Interviewer: The target is an ArsC family reductase from Methylomonas: MQTHPIIVYGIKNCDSVKKARAWLDGRQLGYRFHDYRVDGLEPALLQQFIDKLGMDAVLNQRSSSWRQLGDEQKSDLTPEKTLQLMLSIPTLIKRPIVAIGDQLLIGFNPDQYAAML

The starting binder is a nanobody, numbered sequentially rather than by an antibody scheme: QVQLVESGGGLVQAGGSLRLSCGASGTIVGLAAAGWYRQASGKQRELVASIKLLDIIEYADSVKGRFTISRDNAKNTVYLQMNSLKPEDTAVYYCKATTLERGRPVAYWGQGTQVTVSS

Computed backbone of the complex, before any changes:
């Protein structure tokens, strides 16, 4: 039995999320999947991601959703405004974020996963 | 920056025991994995024992049944109990710690401690 719960946060159809889940499945490691769009995301949890990982890591500025934002939506961004944008547009949130107990791992890299899991 | 410090090495007769300790000089946040590696003269560094995030413990085949890795989370200390030591265990033993820093793994190595097993 695993000593720490694993939660995979992301969006179901994202390639990096699929790869992370396949890696865990291949190692027979149990996890819960939390889809930002389906299961929602509490503001406090997203703030926790930001506090631990940094806004620059959590905000996915390479997403098409980021590129489709107008200049007005991107102007005068405060941390609070950015948080609200990510809550309303979950594809702005980096994925996967993998929680292992109290610790967070961002992204998927099989060598990094193998070193720690 | 976190600095790892090994202790407990030295000279011991074959069949004897040593206990290595690895402590951190700074605050460790996000400890994900810890382990012991060794490097004998003229050889590559090899894994001896590790503890990973899911408390999975691995040992090199050459030390199974003789060495025991453990940790004390309250003291942020990792131990290697080495029993039934053999001359081929002679090496510099290194502590490694991997932390999750801003969600990404960062590895730290100690300076090493010499273990010499005399026949």
């Amino acid at each position: 039995m695993q000593t720490h719960p694993i939660i995979v946060y992301g969006i179901k159809n994202c390639d990096s999320v699929k790869k992370a889940r396949a890696w865990l499945d291949g190692r027979q490691l149990g996890y819960r999947f939390h889809d930002y769009r389906v299961d929602g995301l509490e503001p406090a949890l997203l703030q926790q991601f930001i506090d631990k990982l940094g806004m620059d890591a959590v905000l996915n500025q390479r997403s098409s959703s980021w590129r489709q934002l107008g200049d007005e939506q991107k102007s005068d961004l405060t941390p609070e405004k950015t948080l609200q944008l990510m809550l309303s547009i979950p594809t702005l949130i980096k994925r996967p974020i993998v929680a292992i107990g109290d610790q967070l791992l961002i992204g998927f890299n099989p060598d990094q996963y193998a070193a720690m899991l | 920056q976190v600095q790892l410090v090994e202790s407990g090495g030295g000279l011991v007769q074959a069949g004897g025991s040593l206990r290595l300790s690895c402590g951190a000089s700074g605050t460790i946040v996000g400890l994900a994995a810890a382990g012991w590696y060794r490097q004998a003269s003229g050889k590559q560094r090899e894994l001896v024992a590790s503890i990973k995030l899911l408390d999975i413990i691995e040992y090199a085949d050459s030390v199974k049944g003789r060495f025991t890795i453990s940790r004390d989370n309250a003291k942020n200390t990792v131990y290697l109990q080495m029993n039934s030591l053999k001359p081929e265990d002679t090496a510099v033993y290194y502590c490694k710690a991997t932390t999750l820093e801003r969600g990404r793994p960062v590895a730290y190595w100690g300076q090493g401690t010499q273990v010499t097993v005399s026949s």

Where do they meet?

Designer: The binder's three CDR loops cover a target strand running from Gln103 to Ile106, the helix bearing Gln112 and Met116, and patches near Ile6 and Leu53. All structures and changes in binding here are computed, not measured.

Interviewer: Replacing the binder's leucine 100 with asparagine, in CDR3, would impair recognition. True?

Designer: Not true; predicted recognition improves. Leucine lies against target Gln103, Leu105 and Met116. Asparagine keeps Met116 and hydrogen-bonds to Gln103 and the Leu104 backbone, perhaps outweighing a salt bridge lost elsewhere. This becomes the running best.

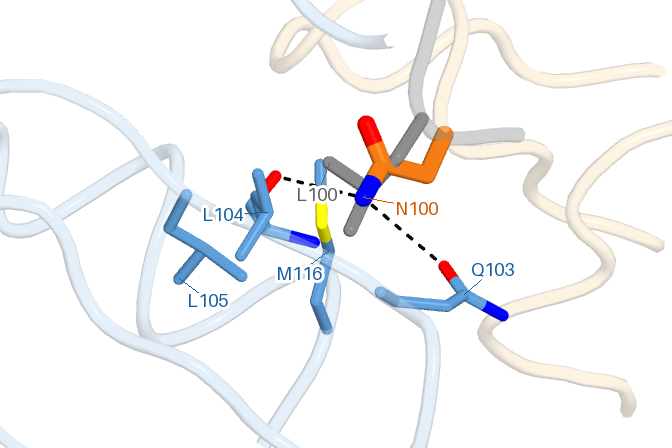
Leucine 100 to asparagine near target Gln103 and Met116, with the old side chain gray, the new orange and target residues blue. Dashes in these pictures mark polar contacts in a single prediction; the description keeps to bonds found in a majority of the models.

Interviewer: Would threonine 98 to valine, also in CDR3, outcompete the running best?

Designer: Plausibly not; they look evenly matched in the predictions. Threonine grazes target Ala115, and similarly shaped valine grazes Ala115 and Met116, so the hydroxyl seems dispensable. Threonine stays.

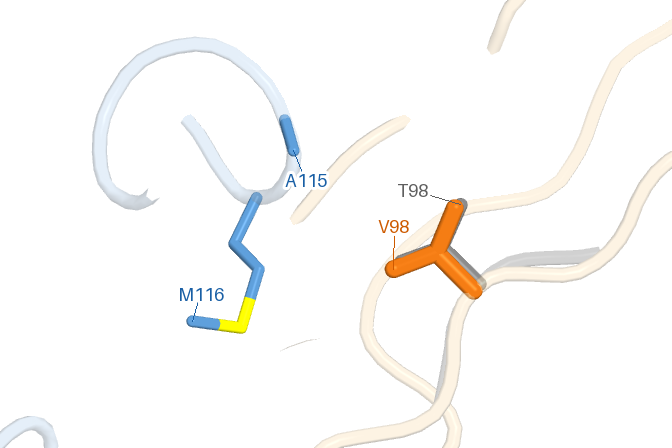
Threonine 98 to valine beside target Ala115 and Met116.

Interviewer: How do glycine 30 to proline, leucine 53 to phenylalanine and aspartate 55 to leucine look together?

Designer: Very poor; predicted binding deteriorates sharply. Binder Leu53, in CDR2, normally nestles among target Ile100, Gln103, Met116 and Leu117, while the other two make only glancing contact. The variant cannot be placed reliably, and no single replacement can be blamed.

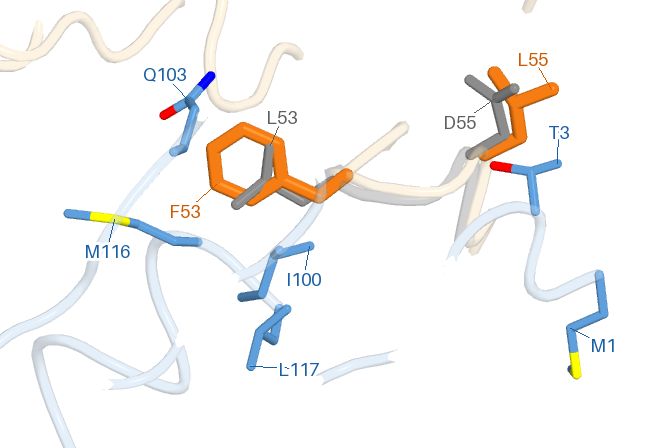
Leucine 53 to phenylalanine and aspartate 55 to leucine, overlaid on the earlier pose near target Thr3, Ile100 and Met116.

Interviewer: Leucine 31 to arginine, in CDR1, would impair recognition. True?

Designer: Not true; modelled recognition holds steady. Arginine keeps the backbone hydrogen bond to target Gln103 and adds a salt bridge with Asp102. Contacts with target Met116 and Leu117 reshuffle, with no net benefit, so leucine stays.

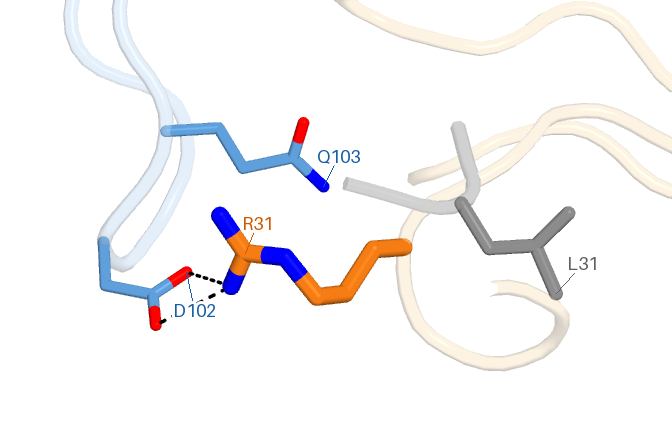
Leucine 31 to arginine beside target Asp102 and Gln103.

Interviewer: Would aspartate 55 to glutamine, in CDR2, outcompete the running best?

Designer: No, it is predicted to lose. Aspartate only brushes target Thr3, glutamine finds no lasting partner, and binder Leu54 loses target Gln2. Such small changes hardly explain the drop.

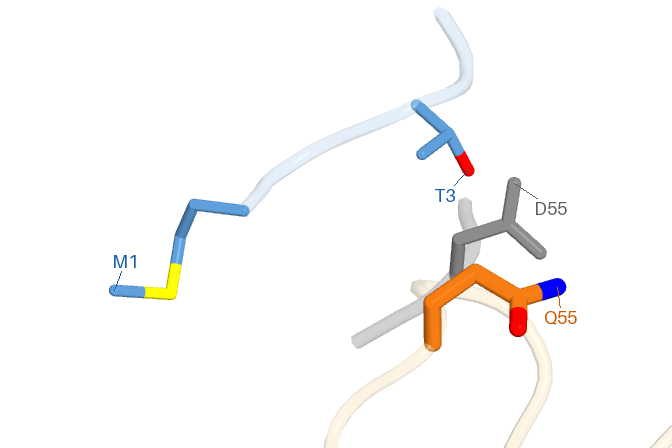
Aspartate 55 to glutamine near target Met1 and Thr3.

Interviewer: How does a step combining glycine 30 to glutamine, alanine 32 to leucine and asparagine 100 to proline look?

Designer: Poor; computed binding deteriorates. The pose shifts, with binder Gln30 bonding to the target's Leu104 backbone and binder Leu32 reaching Leu105. Proline touches target Leu53 but lacks asparagine's hydrogen bonds. That may be the cost, though the replacements aren't separated.

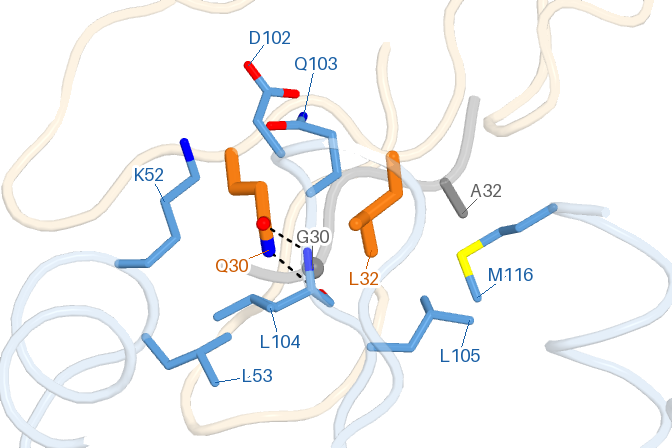
Glycine 30 to glutamine and alanine 32 to leucine near target Leu104 and Leu105, with the old binder overlaid on the new pose.

Interviewer: Leucine 53 to asparagine would impair recognition. True?

Designer: True, according to the prediction. Asparagine hydrogen-bonds to target Gln103 and the Met116 backbone, but gives up leucine's snug fit against Ile100, Met116 and Leu117. Polar bonds seem a poor exchange for covering that greasy patch.

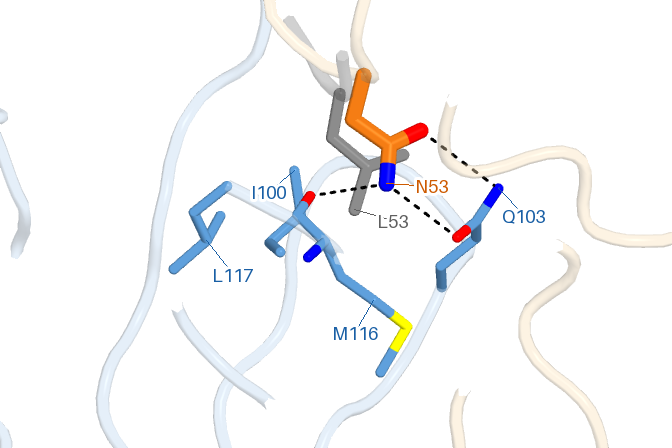
Leucine 53 to asparagine among target Ile100, Gln103, Met116 and Leu117.

Interviewer: Would glycine 30 to histidine, leucine 31 to asparagine and alanine 33 to tyrosine together outcompete the running best?

Designer: No, they are expected to lose heavily. The original CDR1 residues lie close to target Gln103 and Ala115, and the variant has no dependable pose. Two large rings replacing tiny residues might crowd the loop, but that is conjecture.

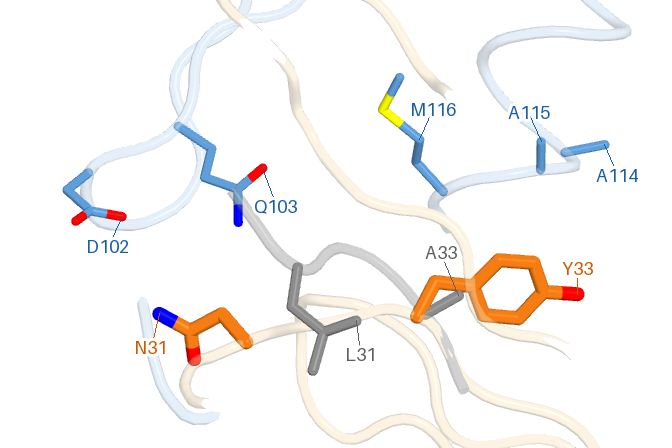
Leucine 31 to asparagine and alanine 33 to tyrosine, overlaid on the earlier pose near target Gln103 and Ala115.

Interviewer: How does glycine 103 to aspartate, in CDR3, look for binding?

Designer: Very poor; predicted binding falls steeply. Glycine skims target Leu53, Leu104, Gln112 and Met116, whereas aspartate leaves the docking uncertain. The loop may need glycine's smallness or its unusual backbone freedom.

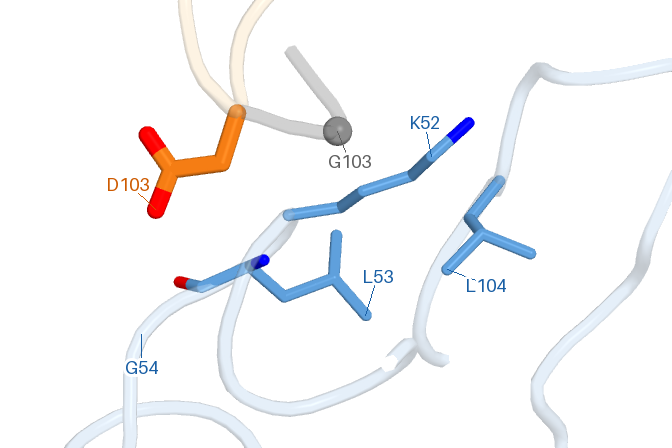
Glycine 103 to aspartate, overlaid on the earlier pose near target Leu53 and Leu104.

Interviewer: Next door, arginine 102 to leucine would impair recognition. True?

Designer: True, modelled recognition suffers. Arginine hovers over the target from Asp51 to Gly54, while leucine settles against target Leu53. Despite that closer contact, this exposed edge may prefer a polar residue.

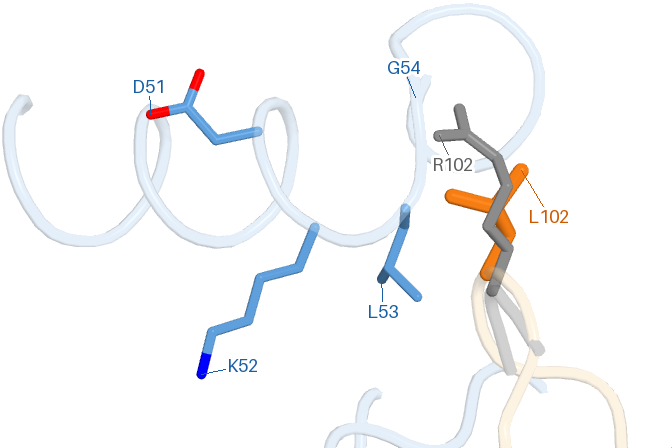
Arginine 102 to leucine beside target Asp51 through Gly54.

Interviewer: Would leucine 54 to phenylalanine, in CDR2, outcompete the running best?

Designer: No, it is predicted to lose by a wide margin. The ring keeps leucine's contacts with target Gln2, His4, Ile6 and Ile100 and adds Leu117, while binder Lys52 loses Met116. Excess bulk is possible, but the contacts don't explain so large a fall.

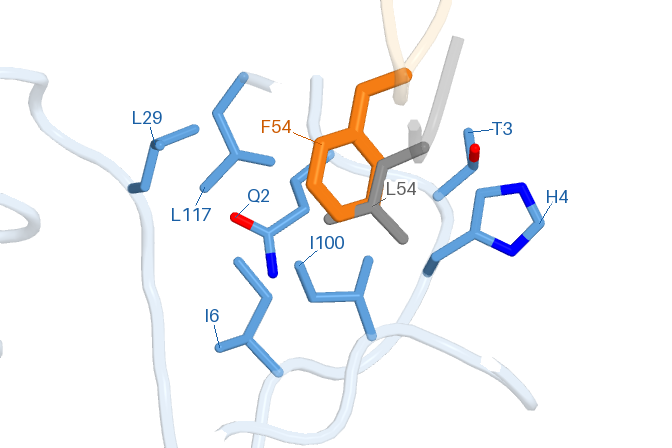
Leucine 54 to phenylalanine near target Ile6, Ile100 and Leu117.

Interviewer: How does proline 105 to glutamate, in CDR3, look?

Designer: Very poor; computed binding deteriorates greatly. Proline rests on target Gln112, Ala115 and Met116, and with glutamate no convincing complex emerges. A long, charged side chain probably suits this helix face badly.

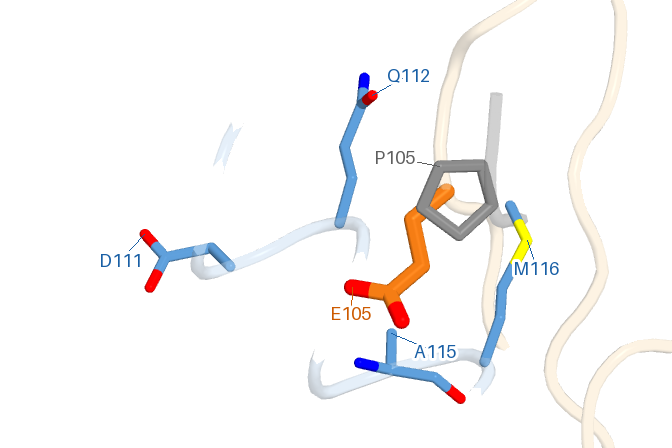
Proline 105 to glutamate, overlaid on the earlier pose near target Gln112, Ala115 and Met116.

Interviewer: Leucine 53 to methionine, isoleucine 56 to valine and arginine 102 to glutamine would together impair recognition. True?

Designer: Not true; predicted recognition stays steady. Methionine reproduces leucine's contacts, including the backbone bond to target Met116. Valine loses a faint touch on target Leu29, and glutamine leans on target Leu53. The set seems tolerated but isn't kept.

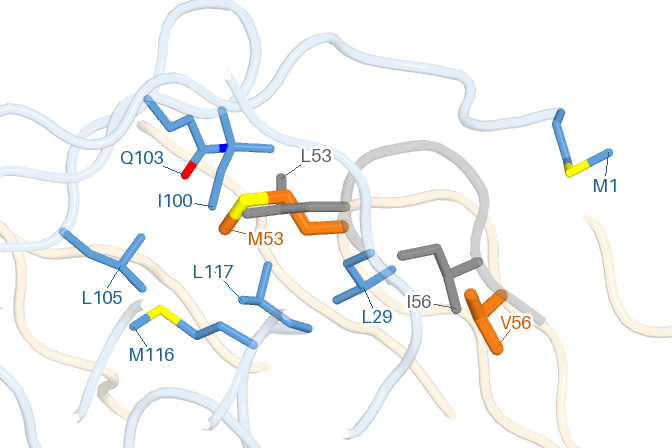
Leucine 53 to methionine and isoleucine 56 to valine near target Leu29, Ile100 and Met116.

Interviewer: Would leucine 54 to valine outcompete the running best?

Designer: Plausibly not; the predictions are about level. Valine keeps target Gln2 and Ile6, drops His4 and Ile100, and gains a backbone hydrogen bond with Thr3. Shrinking seems easier here than growing. Leucine stays.

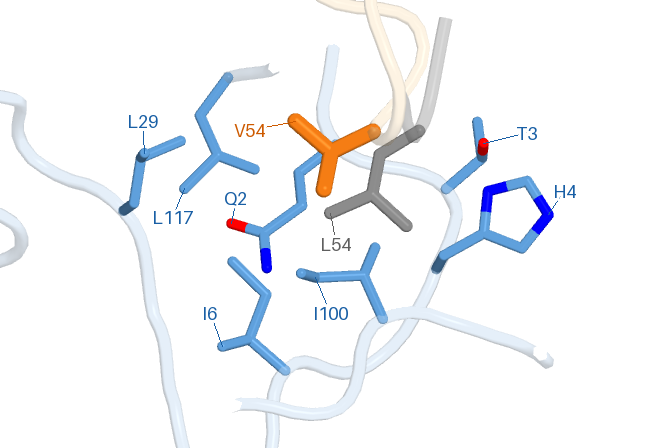
Leucine 54 to valine near target Thr3, Ile6 and Ile100.

Interviewer: How does asparagine 100 to aspartate look?

Designer: Very poor; modelled binding deteriorates severely, leaving no trustworthy pose. Asparagine's amide can donate hydrogen bonds to target Gln103 and the Leu104 backbone. Aspartate's carboxylate cannot, and it would put a charge beside Met116, which is probably costly.

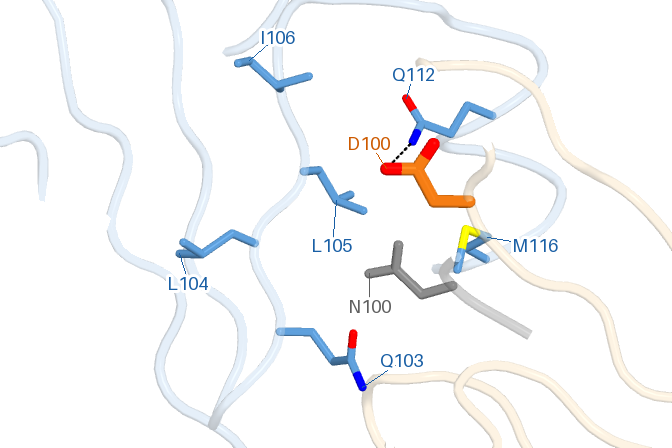
Asparagine 100 to aspartate near target Gln103, Leu104 and Met116.

Interviewer: Proline 105 to serine would impair recognition. True?

Designer: Not true; it is expected to hold steady. Serine keeps only target Met116 of proline's partners, but binder Gly103 gains a backbone hydrogen bond to Gln112. The ring seems replaceable by something small and neutral, though proline stays.

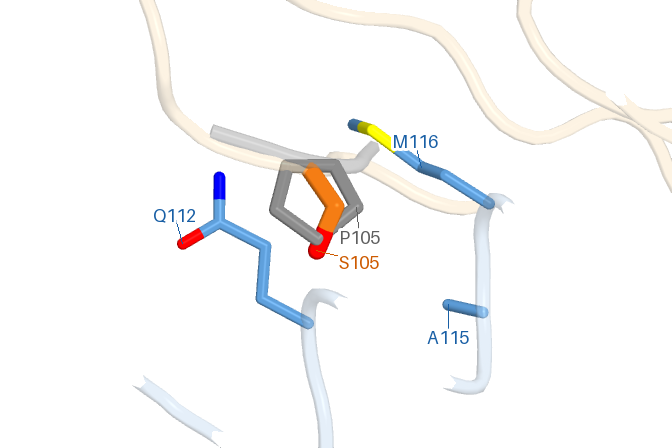
Proline 105 to serine beside target Gln112, Ala115 and Met116.

Interviewer: Would alanine 34 to valine, threonine 99 to valine and asparagine 100 back to leucine outcompete the running best?

Designer: Yes, the prediction says they would. Leucine trades the hydrogen bonds for nonpolar contact with target Leu105 and Met116, and binder Ala33 and Thr98 also engage Met116. Val99 just reaches it, while Val34 has no stable target contact. Since leucine alone fared worse than asparagine, one or both valines probably help, perhaps by shaping the loops. All three carry forward.

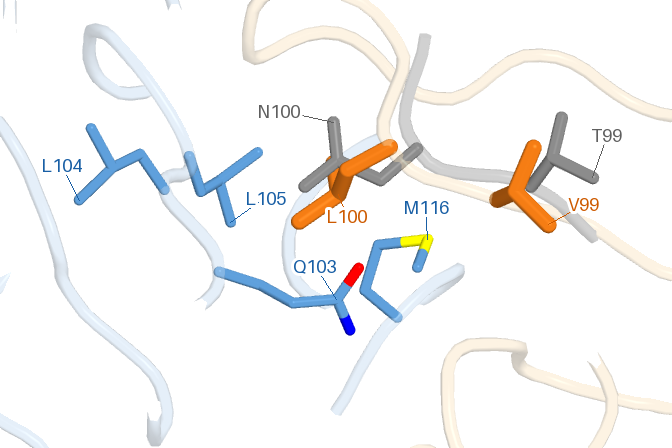
Asparagine 100 to leucine and threonine 99 to valine near target Leu105 and Met116.

Interviewer: How does leucine 31 to arginine look on this background?

Designer: Promising: predicted binding improves, and arginine is kept. Like leucine, it lies against target Gln103 and bonds to it through the backbone, this time without a salt bridge. Binder Ile56 gains target Leu117 and Pro105 gains Ala115, although Leu54 loses several contacts. The cause is unclear, but a previously neutral replacement can evidently help in a new setting.

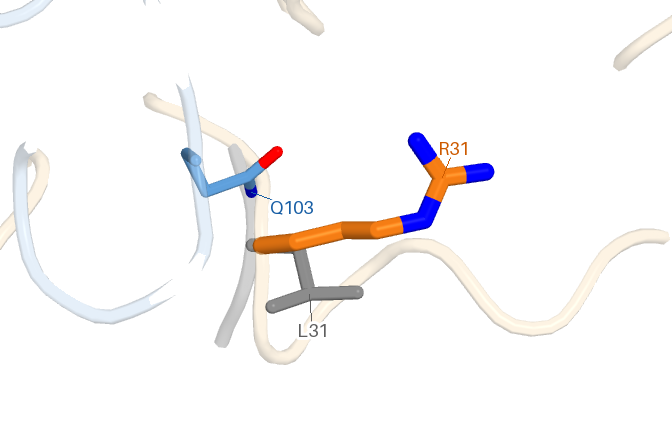
Leucine 31 to arginine beside target Gln103.

Interviewer: Glycine 103 to tyrosine would impair recognition. True?

Designer: True, and the predicted loss is large. Tyrosine touches target Ala57 and Ile106 but forfeits glycine's backbone hydrogen bond with Ile106, and binder Pro105 loses target Leu105. As with aspartate, a side chain seems unwelcome here.

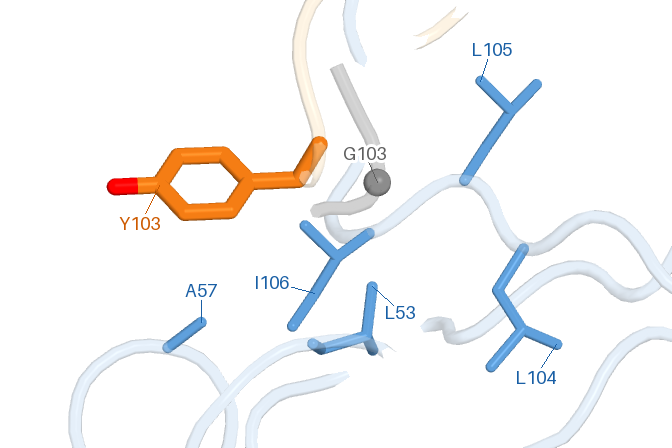
Glycine 103 to tyrosine near target Ala57 and Ile106.

Interviewer: Which design is best overall?

Designer: The one carrying Arg31, Val34 and Val99, with Leu100 restored. It has a confidently modelled interface and is predicted to bind far better than the start: QVQLVESGGGLVQAGGSLRLSCGASGTIVGRAAVGWYRQASGKQRELVASIKLLDIIEYADSVKGRFTISRDNAKNTVYLQMNSLKPEDTAVYYCKATVLERGRPVAYWGQGTQVTVSS

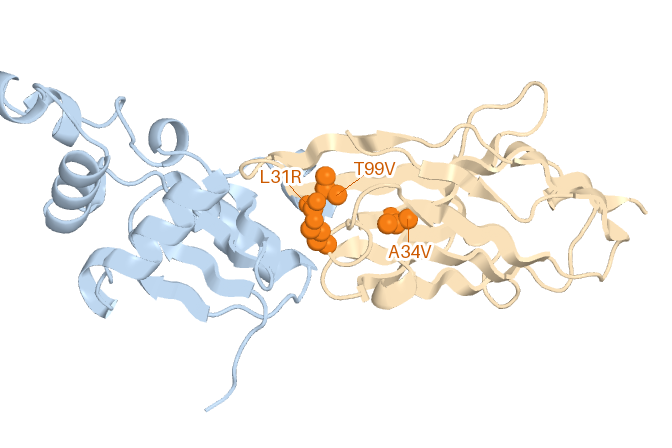
The final complex, target pale blue and binder pale orange, with side chains that differ from the start as orange spheres.

Interviewer: So what does this target want from a binder?

Designer: The predictions favor nonpolar cover around target Met116, with backbone hydrogen bonds to target Gln103, Ile106 and Met116 from binder positions 31, 103 and 53.

On the binder, they favor leucine or possibly methionine at 53, a modest aliphatic residue at 54, glycine at 103 and proline or serine at 105. Position 100 takes asparagine, or leucine alongside Val34 and Val99, a setting where Arg31 also helps. Keep Asp55, Lys52, which bonds to the target's Ala114 backbone, and Arg102, which finally pairs with target Asp56.

They argue against acidic residues at 100, 103 and 105, aromatic rings at 54 and 103, asparagine at 53 and leucine at 102.